The binder, an antibody Fv, covers the N-terminal strand of a TusA-related sulfurtransferase from Betaproteobacteria, together with the following loop, part of a helix and the neighbouring strands. Every structure and binding outcome described here is computed rather than measured.

Target sequence: MKTLDVCGLSCPEPVVRTQAALKALPAGESLAVLADTATARDNILRTATQAGCRVRADNDGDAFRIVLTKA

Starting design: VH: QVQLQESGPGLVKPSETLSLTCTVSGGSVSSDNYYWGWIRQPPGKGLEWIGSIFYNGYTRYNPSLKSRVTISVDTSKNQFSLKMNSMTAADTAVYYCARLALIDDSLGGSRNDEDGNYWGQGTLVTVSS VL: QSALTQPPSVSGAPGQRVAISCTGSSANKFELDSVHWYQQLPRTAPKLLIYGDDERASGVPDRFSGSQSGTSASLVITGLQPEDEADYFCQSIGFPGFALVFGTGTKVTVL

Predicted structure:
């Protein structure tokens, strides 16, 4: 699965980079986004949902892996 | 063209602290697009990631090494560094510094279009009494 | 727990095709993330060959290709050449903490 690491980046970069990656992602394909804050996770989930993606959050401890599937 | 060069002692006594520095030239450590990492390879064996640092001080460490490792960055010198406490013979390895991409460039750009020196040449560190 | 298993060695004659597998542990809680491939020539540092599962780094010949499907990835070399004799490592993200994990390494021998 293609992976975008936005850990350590300040707002708005996690969302900006996610939007750019989604634009390049082929329809029906999935992207994993790695984030280190709940704020970044929530903003990525909201942005991807507004873009019509199916979304899933896979949390492990303090880390956030968000799986986005482009329609 | 970015180049990375490791520097530090090649011989460390058991229980002492390893201190290595990576000097970056042809580019800046202050980048939103790259982590700066340390990787080691025992002679004849595989690669083990030690940790990485983003220029703003955000770090990640290999959980098996985290208790004795510190990675830091000095943007004014364009350098990043590794300290590893309590060295043992098992820590004898070639130590590499590396530039690591933050994003998979296949999705939206050419951030990995630079050839060659993504890794330093490596420095052998021997732990011996 | 994350481990990436590769065969210890593969071999082929010049012009042949070889494939190197990279397999994640079934104990992983996540699908296999992006896989990168490194070539390490004798007594040299590793060099990025493939990134993002299937993208060739700049200057890498198109006889090198990568693919990924779930918990497994593959590097394929077609038209095998003597200069391809090297060690090859896959690399992905492991848990906890998004640690970088390297594969066990594969020695490619050109007969």
């Amino acid at each position: 699965m293609k992976t975008l690491d936005v850990c350590g980046l300040s707002c708005p970069e996690p969302v900006v980079r996610t939007q750019a990656a989604l634009k390049a992602l082929p329809a029906g394909e999935s992207l994993a986004v790695l984030a280190d804050t709940a704020t970044a996770r929530d903003n990525i989930l909201r942005t991807a949902t507004q873009a019509g993606c199916r979304v899933r959050a896979d949390n492990d401890g303090d880390a956030f892996r968000i799986v986005l599937t482009k329609a | 063209q970015v180049q990375l060069q490791e520097s530090g002692p090649g011989l460390v006594k058991p229980s002492e602290t390893l201190s290595l520095t990576c000097t970056v030239s042809g580019g800046s450590v202050s980048s939103d697009n790259y982590y700066w990492g340390w990787i080691r390879q025992p002679p004849g064996k595989g690669l083990e990631w030690i940790g990485s640092i983003f220029y703003n001080g955000y770090t990640r460490y290999n959980p098996s090494l985290k208790s004795r490792v510190t990675i830091s960055v000095d943007t004014s010198k364009n350098q990043f560094s590794l300290k590893m406490n309590s060295m043992t013979a098992a820590d004898t390895a070639v130590y590499y510094c590396a530039r690591l991409a933050l994003i998979d460039d296949s999705l939206g750009g050419s951030r990995n279009d630079e050839d060659g020196n993504y890794w330093g040449q490596g420095t052998l560190v021997t732990v011996s009494s | 727990q994350s481990a990436l298993t590769q065969p210890p060695s593969v071999s082929g004659a010049p012009g042949q095709r070889v494939a190197i597998s990279c397999t994640g542990s079934s104990a992983n809680k996540f699908e296999l993330d992006s896989v990168h491939w490194y070539q390490q020539l004798p007594r040299t540092a590793p060099k990025l060959l493939i990134y993002g599962d299937d993208e060739r780094a700049s200057g890498v010949p198109d006889r090198f290709s990568g693919s990924q499907s779930g918990t497994s990835a593959s590097l394929v070399i077609t038209g095998l050449q003597p200069e391809d004799e090297a060690d090859y490592f896959c690399q992905s993200i492991g848990f906890p903490g998004f640690a970088l994990v390297f594969g066990t390494g594969t020695k490619v021998t050109v007969l």

Numbering is sequential along each chain. Binder residues are labelled heavy or light, and all others belong to the target. Each variant is built on the current lead, initially the starting design.

## Variant 1

The complex bearing heavy S106D + light L32F + light F98L is predicted to be looser than with the current lead. Heavy D106 turns a hydrogen bond to K2 into a salt bridge, but light F32 loses a backbone bond to M1. In CDR-L3, light L98 gives up the ring's packing on C7, F64 and R65, a plausible cost.

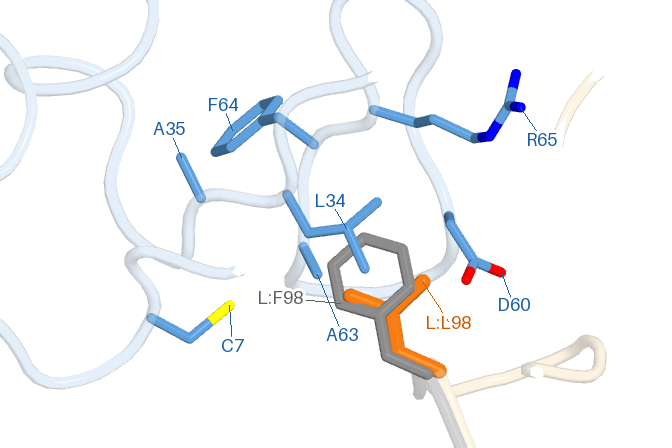
Light F98L (old side chain gray, new orange) beside target C7, L34, F64 and R65 (blue). Dashes in these pictures mark polar contacts in a single prediction; the text goes by what most predictions agree on, which may be fewer bonds.

## Variant 2

With heavy D32T + heavy G108A + light F30R, computed binding comes out stronger, and this becomes the current lead. In CDR-H1, heavy T32 adds a hydrogen bond to R17. In CDR-L1, light R30 trades packing on D58 for packing on R65, despite their like charges. Heavy A108 makes no steady contact. The credit cannot be divided.

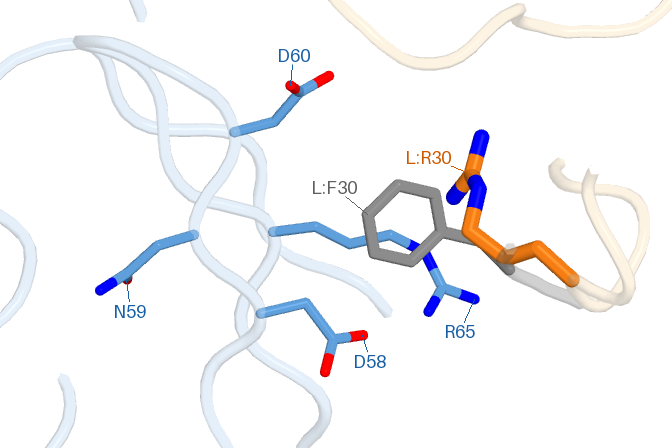
Light F30R near target D58, D60 and R65.

## Variant 3

The predicted affinity conferred by heavy R60K + light G52E + light P96H roughly equals that of the current lead. Heavy K60, in CDR-H2, preserves the salt bridge to D5. Light E52 adds contacts with K2 and T3, and light H96 hydrogen-bonds to D60, without net benefit. None is retained.

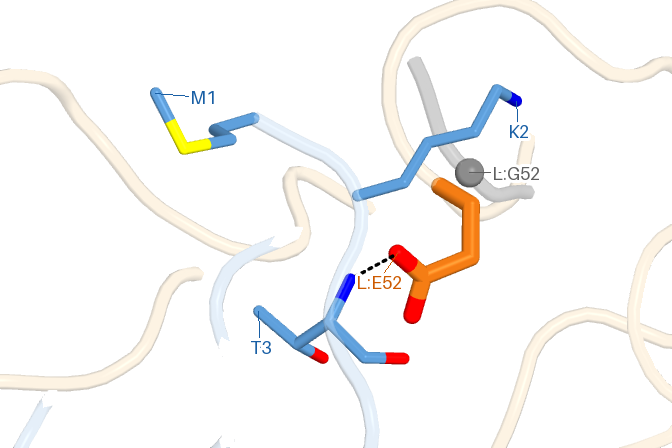
Light G52E beside target M1, K2 and T3.

## Variant 4

With heavy R60P + heavy L107F + light D53E, the modelled binder appears to bind far less tightly. Heavy F107 extends its packing to P26, and light E53 reaches K2. Heavy P60, however, forfeits the D5 salt bridge, and heavy T32 loses R17. Proline removes a charge and constrains the backbone, and either could contribute.

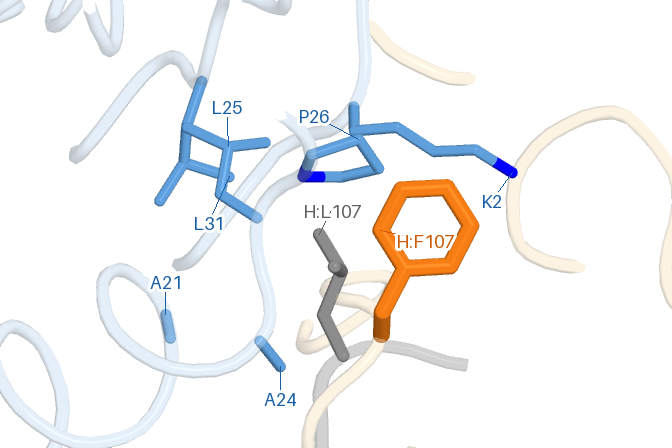
Heavy L107F near target K2, A24, L25 and P26.

## Variant 5

The complex bearing heavy D104Y is predicted to be about as tight as with the current lead, which stays. This CDR-H3 residue only grazes the N-terminal strand before and after, so the ring apparently finds little to pack against.

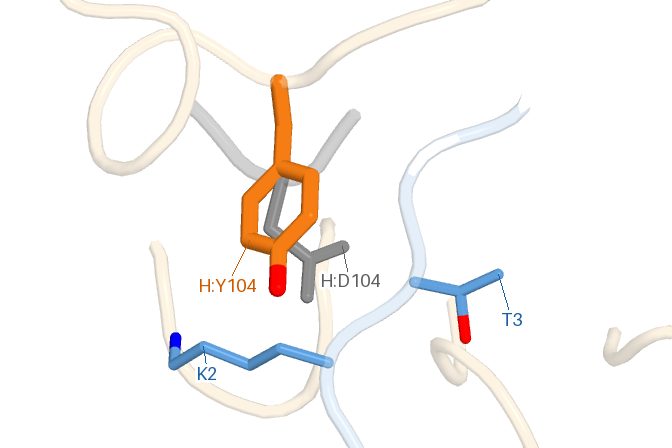
Heavy D104Y beside target K2 and T3.

## Variant 6

With light G97R, computed binding comes out about equal, and the current lead is kept. Where glycine merely brushes D60, this CDR-L3 arginine gains a backbone bond to it and a salt bridge to D62. The cost of shedding water may offset these polar gains.

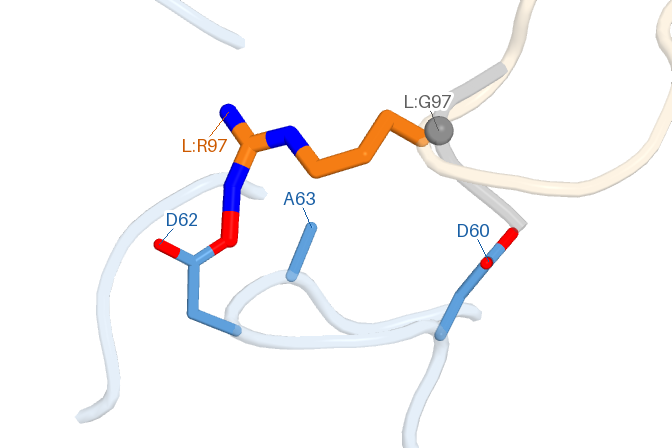
Light G97R near target D60, D62 and A63.

## Variant 7

The predicted affinity conferred by heavy Y35K exceeds that of the current lead, and the substitution is carried forward. In CDR-H1, a tyrosine that scarcely meets D5 gives way to a lysine that pairs with its carboxylate and hydrogen-bonds to the C7 backbone. Light R30 also gains a salt bridge to D60. Complementary charge may help, although the change also removes a bulky ring.

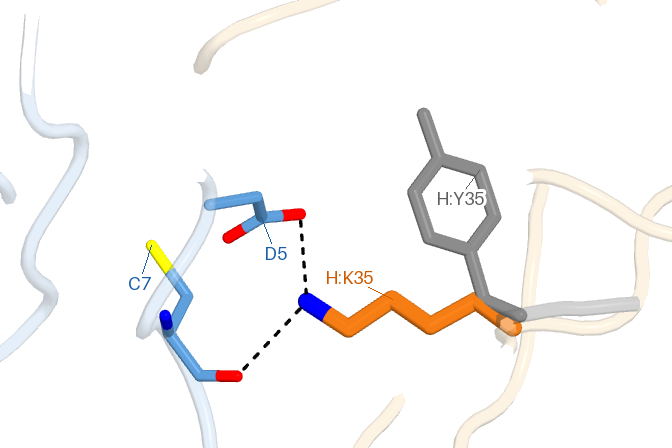
Heavy Y35K beside target D5 and C7.

## Variant 8

With heavy T32D + heavy I103Y + light F98L, the modelled binder appears to bind less tightly. Heavy D32 keeps only its backbone bond to R17, while heavy Y103 packs on L4 as isoleucine does. Light L98 again loses C7, F64 and R65, suggesting that leucine underfills this site.

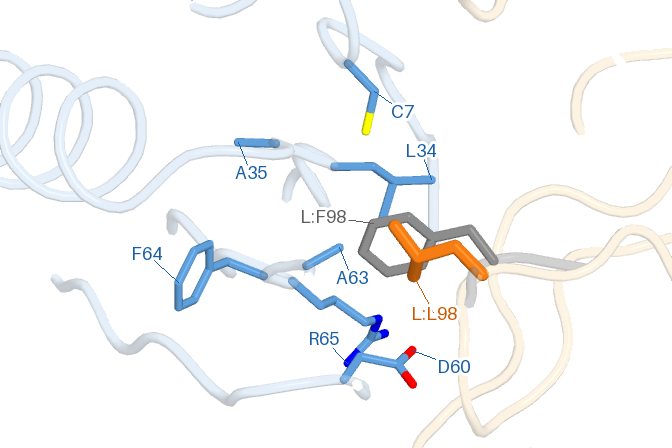
Light F98L beside target C7, L34, F64 and R65.

## Variant 9

The complex bearing heavy K35P + light R30S + light S34F is predicted to be far looser. Heavy P35 and light S30 lose all steady contact. In CDR-L1, light F34 packs on T3 but lacks serine's backbone bonds to M1 and T3. The binder shifts on the target, perhaps because several polar anchors disappear together.

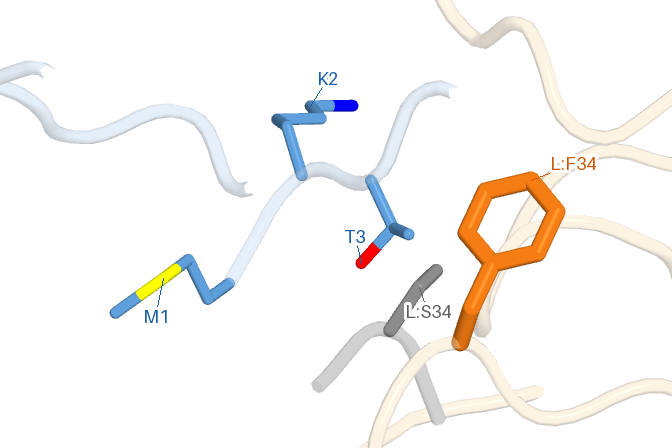
Light S34F beside target M1, K2 and T3.

## Variant 10

With light D33L, computed binding comes out about equal to that of the current lead, which stays. This CDR-L1 position exchanges its R65 salt bridge for packing on M1, T3, A32 and R65. Nonpolar contact seems to compensate for the lost charge pair.

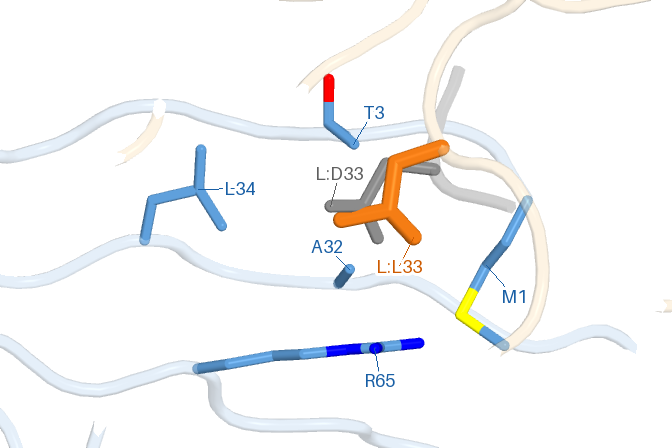
Light D33L among target M1, T3, A32 and R65.

## Variant 11

The predicted affinity conferred by light D33F approximately equals that of the current lead, again unchanged. The ring replaces the R65 salt bridge with packing on L34 and R65. The position evidently accepts either an acid or a hydrophobic side chain.

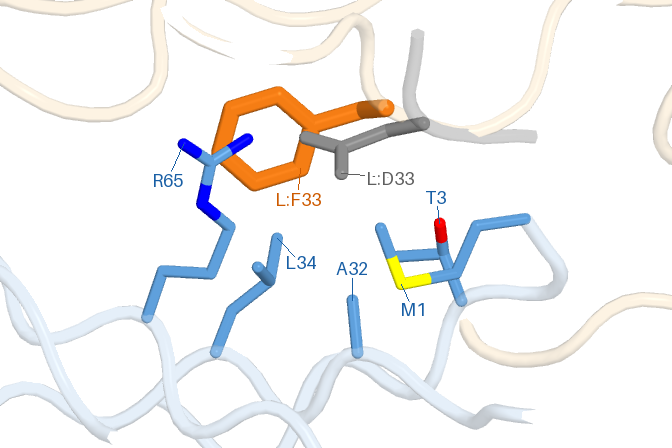
Light D33F near target L34 and R65.

## Variant 12

With heavy L107P + light R30E + light F98A, the modelled binder appears to bind much less tightly. Heavy P107 loses K2 and L25, and light E30 abandons D60 and R65 for a salt bridge with R56. Light A98 only skims L34 and D60, probably leaving the ring's broad site empty.

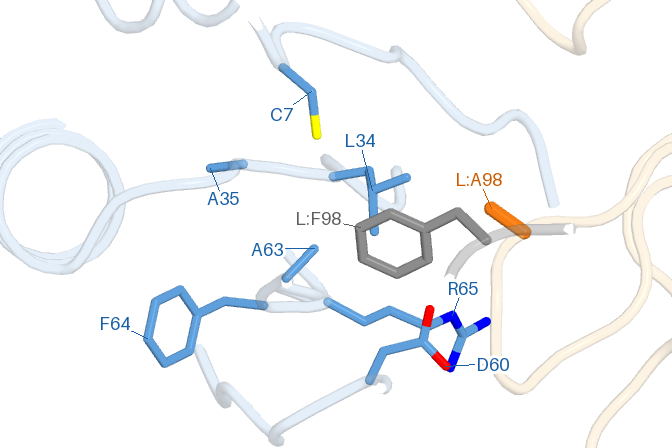
Light F98A facing target C7, L34, D60 and F64.

## Variant 13

The complex bearing heavy Y58H + light R30K + light L32W is predicted to be looser. In CDR-H2, heavy H58 still packs on C7 and G8 and now hydrogen-bonds to D36, while light W32 preserves the M1 backbone bond. Light K30 loses D60 and R65, hinting that positive charge alone does not replace arginine.

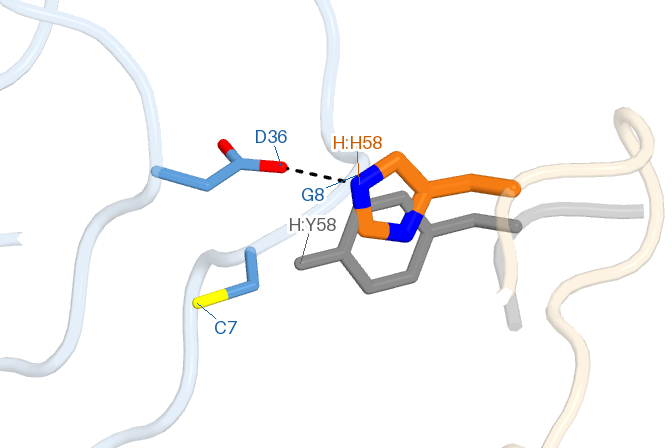
Heavy Y58H beside target C7, G8 and D36.

## Variant 14

With heavy N33Y + heavy D104T + light F98W, computed binding comes out about equal, and none is retained. Heavy Y33 packs on R17, while heavy T104 loses a hydrogen bond to T3. Light W98 keeps C7, L34, A63 and F64 covered and hydrogen-bonds to D60, consistent with a site suited to aromatic rings.

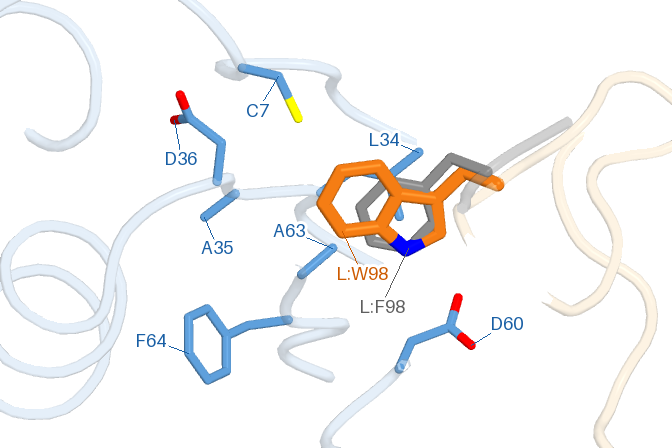
Light F98W among target C7, L34, D60, A63 and F64.

## Variant 15

The predicted affinity conferred by light R30E + light L32T + light F98M trails that of the current lead. Light E30 loses its contacts, whereas light T32 keeps the M1 backbone bond. As the binder shifts, light M98 retains L34 but otherwise moves to T3 and D5. A flexible chain may replace the flat ring poorly.

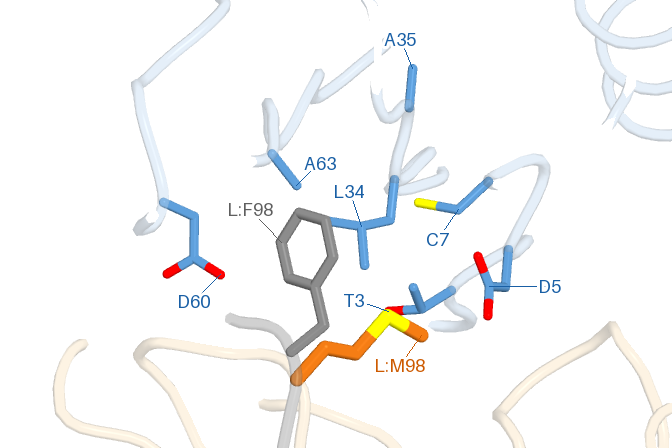
Light F98M near target T3, D5 and L34.

## Variant 16

With heavy K35L, the modelled binder appears to bind about as tightly, and lysine stays. Leucine loses both the D5 salt bridge and the C7 hydrogen bond, while light E31 gains a salt bridge to R65. Lysine's earlier advantage over tyrosine is therefore unlikely to rest on charge alone.

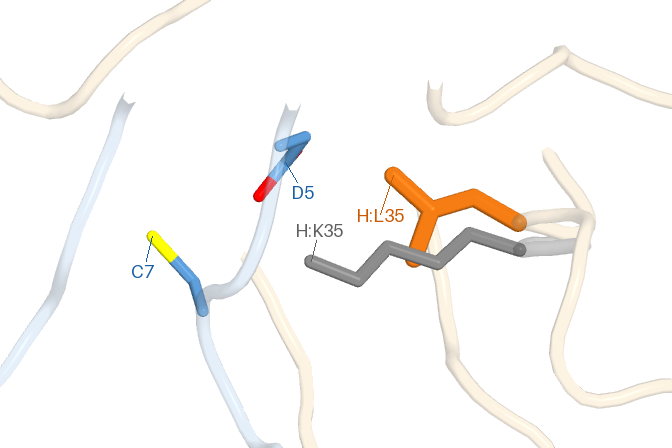
Heavy K35L beside target D5 and C7.

## Variant 17

The complex bearing heavy I103Y + heavy S106D + light A57P is predicted to be tighter, and all are retained. Heavy Y103 reaches beyond L4 to A21 on the helix, and heavy D104 gains backbone pairing with T3. Neither heavy D106 nor light P57 makes steady contact, so any effect of theirs is presumably indirect. Both heavy substitutions appear earlier in variants with weaker predicted binding, each time alongside light F98L.

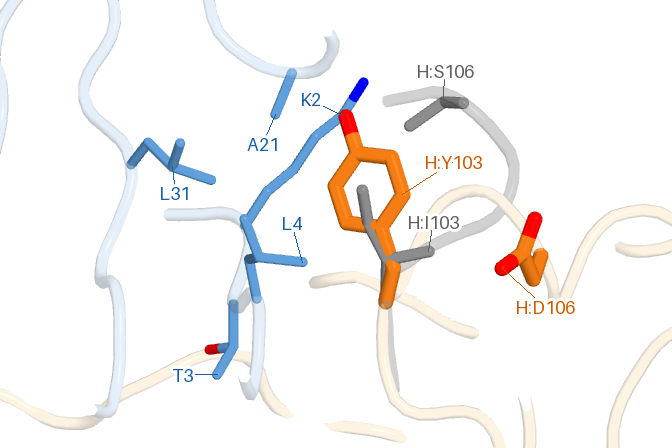
Heavy I103Y + heavy S106D near target K2, T3, L4 and A21.

## The resulting design

The best design overall carries heavy D32T + Y35K + I103Y + S106D + G108A and light F30R + A57P. It is predicted to bind far better than the starting design, through a confidently modelled interface.

Final sequence: VH: QVQLQESGPGLVKPSETLSLTCTVSGGSVSSTNYKWGWIRQPPGKGLEWIGSIFYNGYTRYNPSLKSRVTISVDTSKNQFSLKMNSMTAADTAVYYCARLALYDDDLAGSRNDEDGNYWGQGTLVTVSS VL: QSALTQPPSVSGAPGQRVAISCTGSSANKRELDSVHWYQQLPRTAPKLLIYGDDERPSGVPDRFSGSQSGTSASLVITGLQPEDEADYFCQSIGFPGFALVFGTGTKVTVL

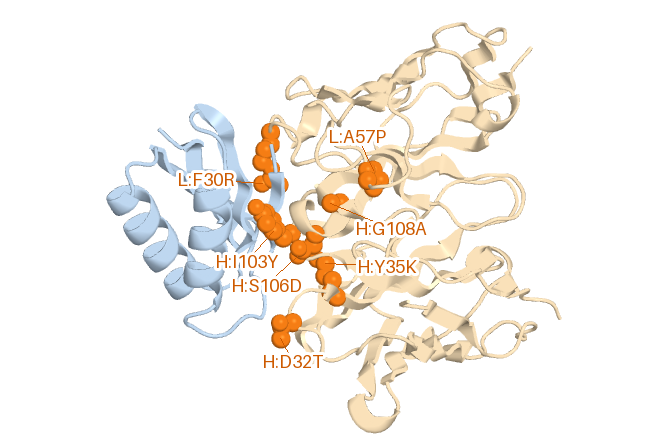
The final complex, with the target pale blue, the binder pale orange and the side chains that differ from the start as orange spheres.

The predictions favor a binder that grips the N-terminal strand through backbone hydrogen bonds, here from heavy L102, heavy D104 and light S34. Around it, they favor an aromatic ring at light 98 against C7, L34, A63 and F64, and a basic residue at heavy 60 facing D5. Heavy 35 suits lysine or leucine, and light 33 can meet R65 with either an acid or a hydrophobic group.

Heavy T32 at R17, heavy Y103 across L4 and A21, and light R30 are also favored, though only as parts of combined changes. Light R30 makes no steady contact in the final model, so its role remains uncertain.

The predictions argue against smaller, nonaromatic residues at light 98, replacing light R30, a bulky ring at light 34, and proline at heavy 35, 60 or 107, although none of these is tested alone. Extra polar contacts from light 96 or 97 to the D60 and D62 edge bring no predicted gain.